The target is an HNH endonuclease signature motif containing protein from Rhodococcus.

Target sequence: HGAPVDARPGKRLVTAEQRVALIARDKGCAFPGCTCVPAWTDAHHIRHWANRGPTVMNNLVLLCRSHHRLMHRKSGFVVKWVIRIGADNKPWFVPPPSIDPGQHPRPANTTFKT

Starting antibody Fv, numbered sequentially along each chain: VH: QVQLQESGPGLVKPSETLSLTCTVSGFTGGLAYYHWVRQAPGKGLEWLGVINDYGSTNYNTPFTSRLTISVDTSKNQFSLKLSSVTAADTAVYYCAREEITDDAHWGQGTLVTVSS VL: EIVLTQSPDFQSVTPKEKVTITCRASQSVGDDLHWYQQKPDQSPKLLIKHASELESGIPSRFSGSGSGTDFTLTINSLEAEDAATYYCQQNLNNSSTFGQGTKLEIK

Computed backbone of the complex, before any changes:
């Protein structure tokens, strides 16, 4: 069962209701340590839309411009950051081995930002 | 292709408000950031501010008390209002659309002269 | 506020020479540093994004390098059409700053 706001998962654009829910969950840019406020974030598909990623809450996370671009940068031989929505219904970020050889998942920043 | 066109009066009297509109066409949606930049005659580029698709703004510090940027997504337009102008505000004003990929498209610019 | 300082302000160069323009940021901008070309009476044209990514349609004689605070634009074999003013630009933190510009003229 998807979240109640996931009425149209086959559409690329996030609905206003999904954005409200994302702001409530992520409270701004979800990347660990980031202080970017919700107003300057947009929804990132964890599995990219071009790769059949649905527009649903468990495939979306708010990111600021810098961290959104970090997830999109081409890195043909470098393992990228992995994002997942955990059992706690919150985003978690797994660093590439080059940053943390043990690849320990890091929780999203959940502190409300203004 | 993405195209931007500035419009508005080319002559503004001192102490009045400079008002410009930028019309954007040829894009297919997606995240973008809408900028105003100006260039005084013989001088460099000066960033004025930005607005996003959600109406949130950020202004260059010297302009925070005089500058308003707004967006009308139904018309694909964003606007600049600069109050209390002086001769120092005479410049070519550019609008620009910046994509999250950092690709950017600029208008041709419009000269605004502040003179009595 | 992040200040971008370019060097030199002006350079007169001979065709086919290698030209180097530098941009120094007052604090780190990572690779959020971009280069623009502006010819007289024209709007600025994006040459290089993310410090080193050549924009589509820009000749391969243009290249960029650097990260953090120190950046370089290089034109390996200058052509007459490259006479213009060049600006670096940063767009960190939902903001933007331009360098003061570097004017290149052909001898």
């Amino acid at each position: 069962h998807g979240a109640p706001v996931d009425a149209r998962p086959g559409k690329r654009l996030v609905t206003a209701e999904q954005r409200v829910a994302l702001i409530a969950r992520d409270k701004g840019c979800a990347f660990p340590g980031c202080t970017c406020v919700p107003a300057w974030t947009d929804a990132h598909h964890i599995r990219h839309w071009a790769n059949r990623g649905p527009t649903v809450m468990n495939n979306l996370v708010l990111l600021c411009r810098s961290h959104h671009r970090l997830m999109h940068r081409k890195s043909g031989f470098v393992v990228k950051w992995v994002i997942r929505i955990g059992a706690d219904n919150k985003p978690w970020f797994v660093p590439p081995p080059s940053i943390d050889p043990g690849q320990h998942p890091r929780p999203a920043n959940t502190t409300f930002k203004t | 292709q993405v195209q931007l066109q500035e419009s508005g009066p080319g002559l503004v009297k001192p102490s009045e408000t400079l008002s410009l509109t930028c019309t954007v066409s040829g894009f297919t949606g997606g995240l973008a950031y809408y900028h105003w930049v100006r260039q005084a005659p013989g001088k460099g580029l000066e960033w004025l501010g930005v607005i996003n698709d959600y109406g949130s703004t950020n202004y260059n510090t010297p302009f925070t008390s005089r500058l308003t940027i707004s967006v009308d997504t139904s018309k694909n337009q964003f606007s600049l209002k600069l109050s209390s102008v002086t001769a120092a505000d005479t410049a070519v004003y550019y609008c620009a659309r910046e994509e999250i990929t950092d690709d950017a498209h600029w208008g041709q610019g419009t000269l605004v002269t502040v003179s009595s | 506020e992040i200040v971008l300082t370019q060097s030199p302000d002006f350079q007169s160069v001979t065709p086919k020479e290698k030209v180097t323009i530098t941009c120094r940021a007052s604090q780190s901008v990572g690779d959020d540093l971009h280069w623009y070309q502006q010819k007289p009476d024209q709007s600025p044209k994006l040459l290089i994004k993310h410090a080193s990514e050549l924009e589509s349609g820009i000749p391969s004689r243009f290249s960029g390098s650097g990260s953090g605070t120190d950046f370089t634009l290089t034109i390996n074999s200058l052509e007459a059409e490259d006479a213009a003013t060049y600006y670096c630009q940063q767009n960190l933190n939902n903001s933007s700053t331009f360098g003061q510009g570097t004017k290149l003229e052909i001898k």

All structures and binding effects described here are computed rather than measured.

Round 1. If light-chain N94W is adopted, is it worth keeping for binding?

Result: No, predicted binding declines sharply. Light-chain Asn94, in CDR-L3, rests against target Trp40, whereas the tryptophan variant cannot be placed on the target with confidence. The large ring may not fit beside Trp40. The starting design remains the current lead.

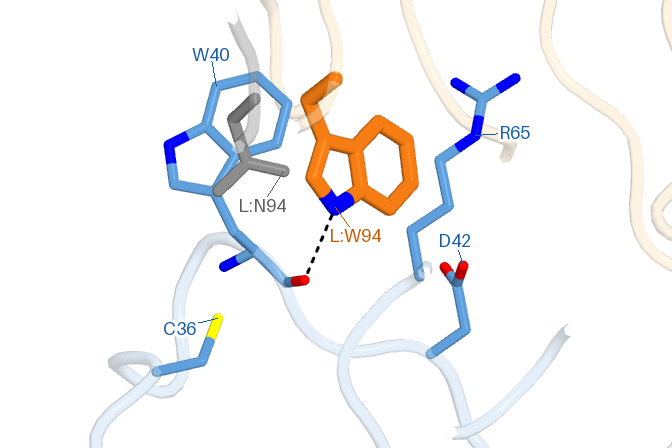
Light-chain N94W, with the old side chain in gray, the new one in orange, and target Cys36, Trp40, Asp42 and Arg65 in blue. In every panel, a dashed line is a polar contact in that particular model; the description keeps to bonds found in a majority of the models.

Round 2. True or false: relative to the current lead, heavy-chain N52M favors binding?

Result: False; it is predicted to disfavor binding strongly and is dropped. In CDR-H2, Asn52 hydrogen-bonds to the backbone of target Ala39 and lies against Trp40. The variant has no reliable pose, but methionine cannot supply that hydrogen bond, which plausibly contributes.

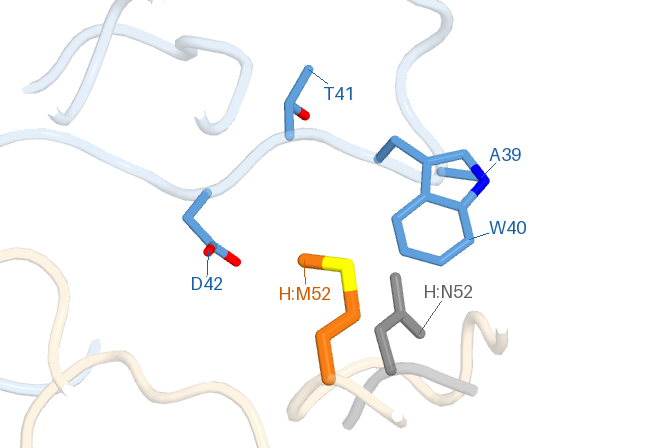
Heavy-chain N52M with target Ala39, Trp40, Thr41 and Asp42.

Round 3. Does heavy-chain Y54D compromise recognition of the target?

Result: Yes, modelled recognition is severely compromised, so tyrosine stays. Tyr54 of CDR-H2 contacts target Arg19 and Asp42 and hydrogen-bonds to the latter. With aspartate, no dependable binding arrangement emerges. Repulsion from Asp42 is a reasonable suspicion.

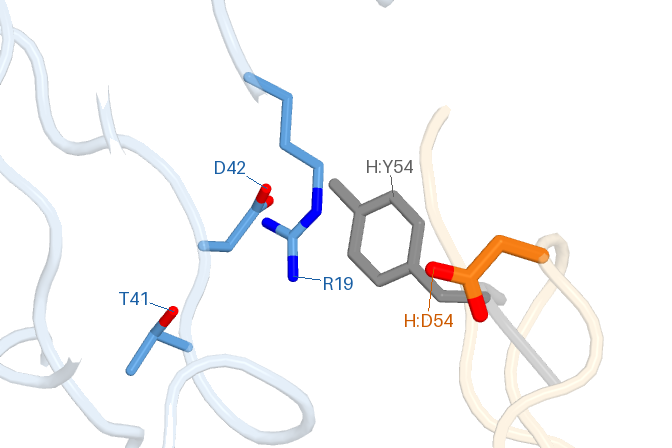
Heavy-chain Y54D laid onto the earlier design's pose, with target Arg19, Thr41 and Asp42.

Round 4. Does the light-chain L92F variant enhance binding?

Result: No, computed binding is essentially unaltered, and the edit is not kept. Neither leucine nor phenylalanine at this CDR-L3 position makes lasting contact with the target, so the ring apparently has little to add.

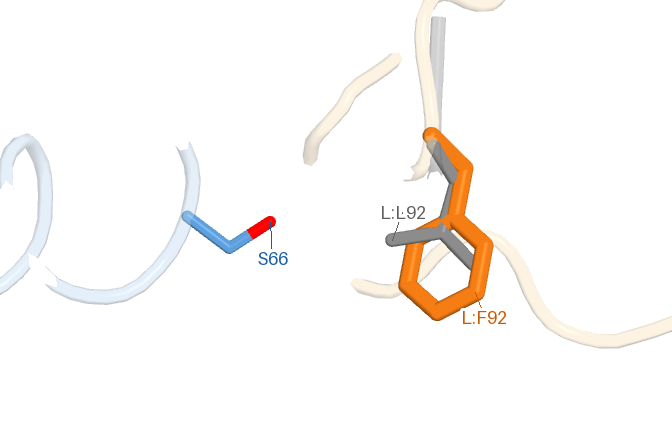
Light-chain L92F with target Ser66.

Round 5. How does heavy-chain Y54E compare with the current lead?

Result: It is predicted to underperform, and the lead stands. Glutamate forms a salt bridge with target Arg19 but gives up tyrosine's packing and hydrogen bond with Asp42. Elsewhere, heavy-chain Val50 meets target Trp40, and light-chain Asn91 gains a backbone hydrogen bond to target Arg65. An acid near Asp42 again seems unwelcome, though reaching Arg19 may explain why glutamate costs less than the shorter aspartate.

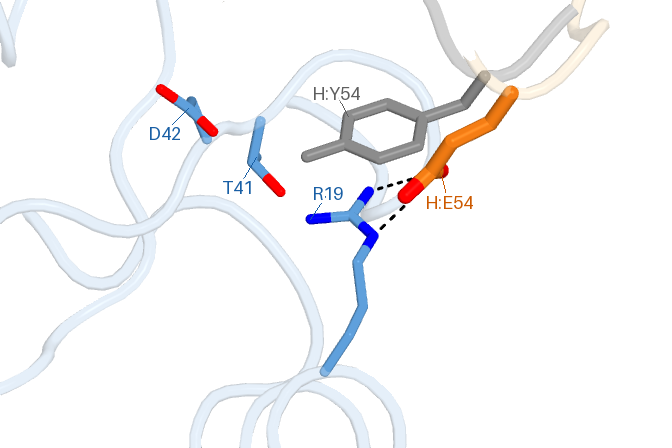
Heavy-chain Y54E with target Arg19, Thr41 and Asp42.

Round 6. What happens to binding if we go with heavy-chain L31Y?

Result: It is predicted to improve, and this variant becomes the current lead. Both leucine and tyrosine at this CDR-H1 position lie against target Asp42. No new partner explains the gain, although the broad, flat ring may cover that surface better.

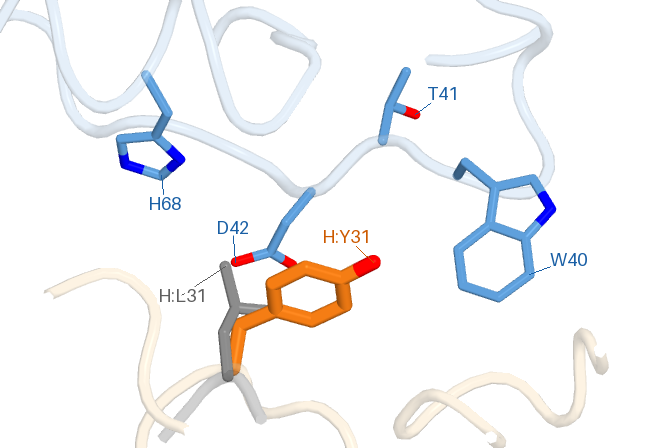
Heavy-chain L31Y with target Trp40, Thr41, Asp42 and His68.

Round 7. Would heavy-chain Y31L + light-chain S52N be worth keeping?

Result: No, computed binding declines, and both edits are discarded. Heavy-chain Leu31 still touches target Asp42, and heavy-chain Ile100 picks up contact with target Arg65. Position 52 in CDR-L2 has no stable target contact as serine or asparagine. Since round 6 isolates tyrosine's advantage over leucine, the reversal is the likely cause.

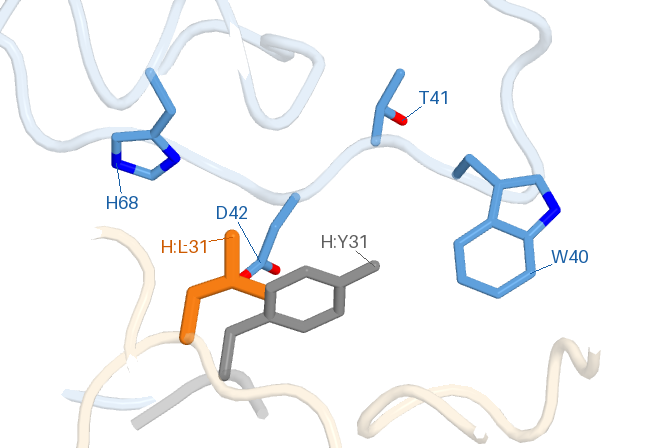
Heavy-chain Y31L with target Trp40, Thr41, Asp42 and His68.

Round 8. True or false: heavy-chain T57I + light-chain E53H favors binding relative to the current lead?

Result: False; binding is expected to stay about the same, and neither edit carries forward. Heavy-chain residue 57 in CDR-H2 only grazes target Trp40, whether threonine or isoleucine. Light-chain residue 53 in CDR-L2 finds no consistent partner in either form. Both seem too peripheral for these changes to matter.

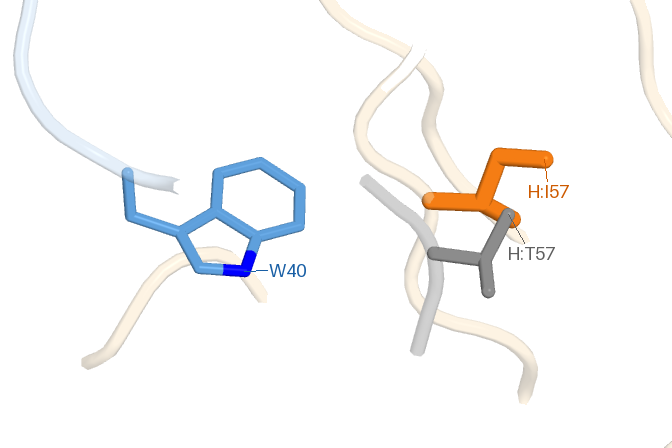
Heavy-chain T57I with target Trp40.

Round 9. Does heavy-chain S56A compromise recognition of the target?

Result: No, predicted recognition improves, and Ala56 joins the current lead. Before the edit, Ser56 in CDR-H2 sits against target Ala39 and Trp40 and hydrogen-bonds to the Ala39 backbone. Alanine loses the bond but keeps both packing contacts. A hydroxyl must shed water to enter an interface, and its bond here may not repay that cost, while a methyl group suits these largely nonpolar neighbors.

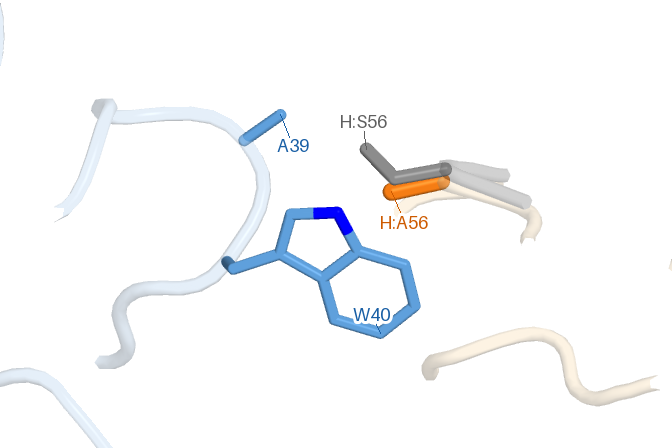
Heavy-chain S56A with target Ala39 and Trp40.

Round 10. Does the heavy-chain F27Y + light-chain D31K variant enhance binding?

Result: No, modelled binding is about the same, so the lead is unchanged. In CDR-H1, Tyr27 brushes target Arg12, where phenylalanine has no regular contact. In CDR-L1, Lys31 loses aspartate's salt bridge to target Arg73 without finding another partner, while light-chain His50 comes to rest on Arg73. The bridge may be dispensable, or the new contacts may offset its loss.

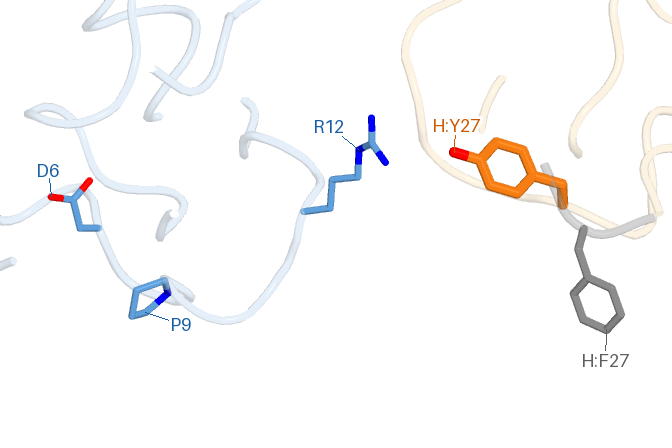
Heavy-chain F27Y with target Asp6, Pro9 and Arg12.

Round 11. How does heavy-chain Y31K + A56W fare against the current lead?

Result: It is predicted to underperform by a wide margin and is set aside. Heavy-chain Lys31 still meets target Asp42, and heavy-chain Trp56 still meets target Ala39 and Trp40. Heavy-chain Glu99 even adds a backbone hydrogen bond to target Arg65, so the contacts do not explain the decline. Losing the ring at 31 or crowding at 56 could each contribute.

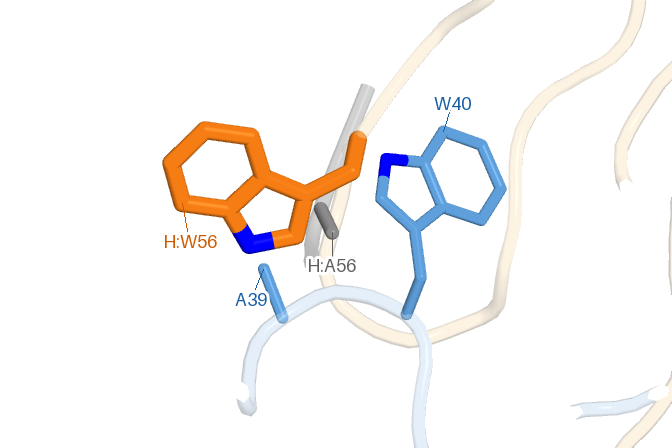
Heavy-chain A56W with target Ala39 and Trp40.

Round 12. What happens to binding with heavy-chain G29L + Y33D?

Result: Predicted binding gets weaker, and neither CDR-H1 edit is retained. Heavy-chain Tyr33 lies against target Trp40 and Arg65, and aspartate trades that packing for a salt bridge to Arg65. Heavy-chain Asn58 also loses contact with Trp40. Heavy-chain Leu29 just skims target Arg12, which glycine does not engage. A charge pair may be a poor substitute for the ring, but replacing a flexible glycine could also disturb the loop.

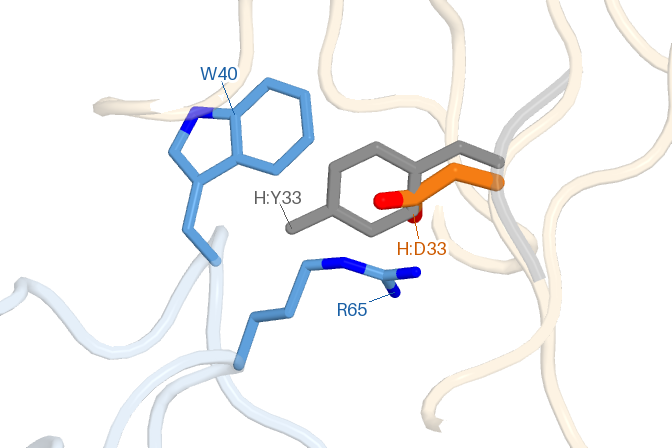
Heavy-chain Y33D with target Trp40 and Arg65.

Round 13. If heavy-chain T28W + Y54Q is adopted, is it worth keeping?

Result: Not especially; computed binding barely changes, and the lead stays. Residue 28 in CDR-H1 makes no persistent contact before or after. Heavy-chain Gln54 keeps target Arg19 but loses Asp42, and the pose shifts. Heavy-chain Phe27 now meets target Arg12, and heavy-chain Tyr31 contacts target Ala43 and hydrogen-bonds to its backbone, while light-chain Asp32 loses its salt bridge to target Arg69. Neutral glutamine seems better tolerated than either acid, though the second edit and the new pose blur the comparison.

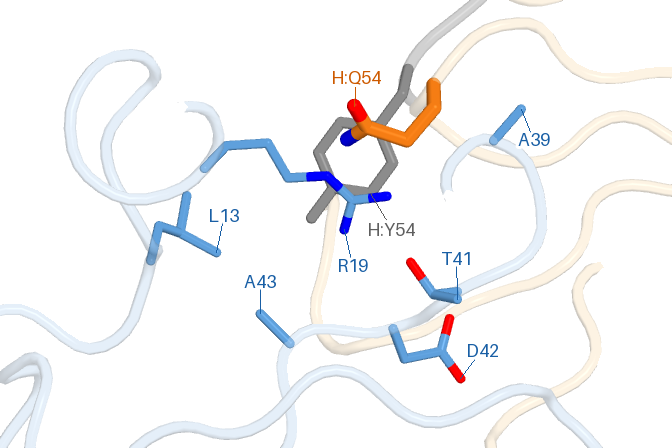
Heavy-chain Y54Q with target residues including Arg19, Asp42 and Ala43.

Round 14. True or false: compared with the current lead, heavy-chain Y33F + light-chain D32S favors binding?

Result: True, according to the prediction, and both edits enter the current lead. Heavy-chain Phe33 preserves the ring contacts with target Trp40 and Arg65 without tyrosine's hydroxyl. In CDR-L1, the salt bridge from Asp32 to target Arg69 gives way to a glancing contact from serine. Heavy-chain Glu99 gains a backbone hydrogen bond to Arg65. Burying fewer strongly polar groups may help, but neither edit can be credited alone.

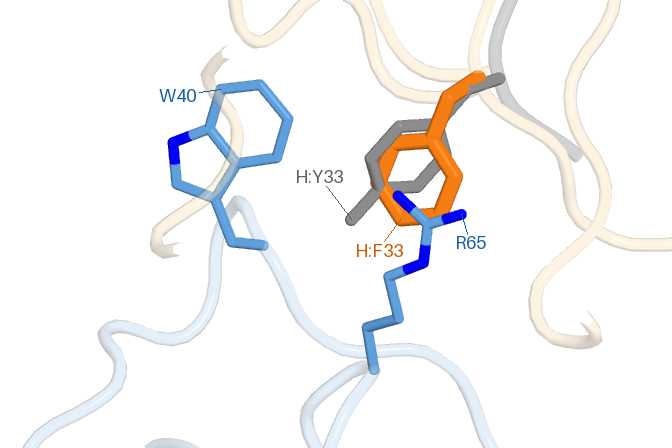
Heavy-chain Y33F with target Trp40 and Arg65.

Round 15. Does light-chain D31Y + N94F compromise recognition?

Result: Yes, predicted recognition suffers greatly, and the pair is rejected. Light-chain Tyr31 scarcely reaches target Arg73, losing aspartate's salt bridge, while light-chain Phe94 keeps target Trp40 and adds Cys36. Target Arg65 changes partners, gaining backbone hydrogen bonds with light-chain Asn91 and Asn93 but losing its hydrogen bond with heavy-chain Glu99 and its salt bridge with heavy-chain Asp102. Rounds 1 and 10 make bulk at 94 the stronger suspect, although neither of these edits is tested alone.

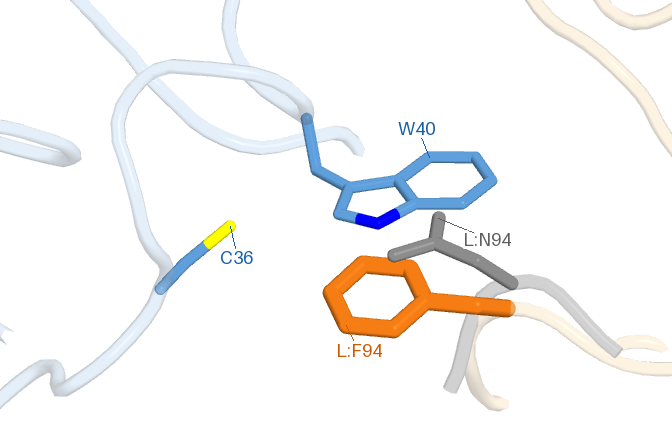
Light-chain N94F with target Cys36 and Trp40.

The best design overall carries heavy-chain L31Y + Y33F + S56A and light-chain D32S. Its predicted binding is far better than that of the start, and its modelled interface is moderately confident.

Final sequence: VH: QVQLQESGPGLVKPSETLSLTCTVSGFTGGYAFYHWVRQAPGKGLEWLGVINDYGATNYNTPFTSRLTISVDTSKNQFSLKLSSVTAADTAVYYCAREEITDDAHWGQGTLVTVSS VL: EIVLTQSPDFQSVTPKEKVTITCRASQSVGDSLHWYQQKPDQSPKLLIKHASELESGIPSRFSGSGSGTDFTLTINSLEAEDAATYYCQQNLNNSSTFGQGTKLEIK

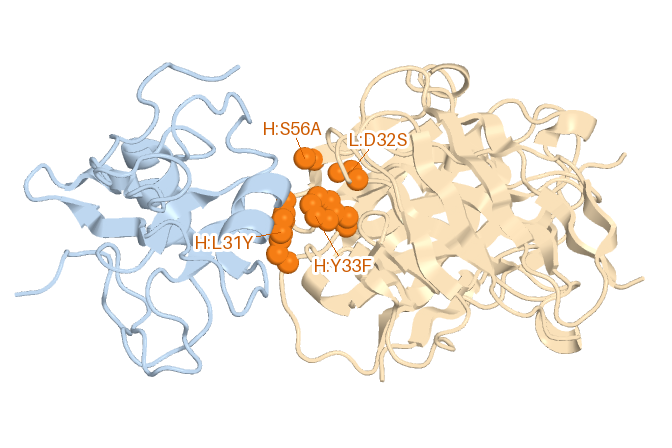
The whole final complex, with the target in pale blue, the binder in pale orange and the side chains that differ from the start as orange spheres.

The predictions favor a binder that fits closely around target Ala39, Trp40 and Asp42. On the heavy chain, that means tyrosine at 31 against Asp42, an aromatic ring at 33 against Trp40 and Arg65, asparagine at 52 for the Ala39 backbone, and a small, nonpolar alanine at 56. Heavy-chain Tyr54 spans target Arg19 and Asp42, though neutral glutamine may be tolerated. Light-chain Asn94 adds a modestly sized side chain beside Trp40.

The favored design also meets the target's arginines with acids. In CDR-H3, Glu98 pairs with target Arg65 and Asp102 with both Arg65 and Arg69, while heavy-chain Ile100 rests on target His68. The light-chain salt bridges from positions 31 and 32 appear less essential.

The predictions argue against acids at heavy-chain 54, methionine at heavy-chain 52 and large rings at light-chain 94. Paired edits cast less certain doubt on heavy-chain Lys31, Asp33 and Trp56. Around Trp40 and Asp42, well-sized packing groups are expected to serve binding better than added bulk or a salt bridge gained at their expense.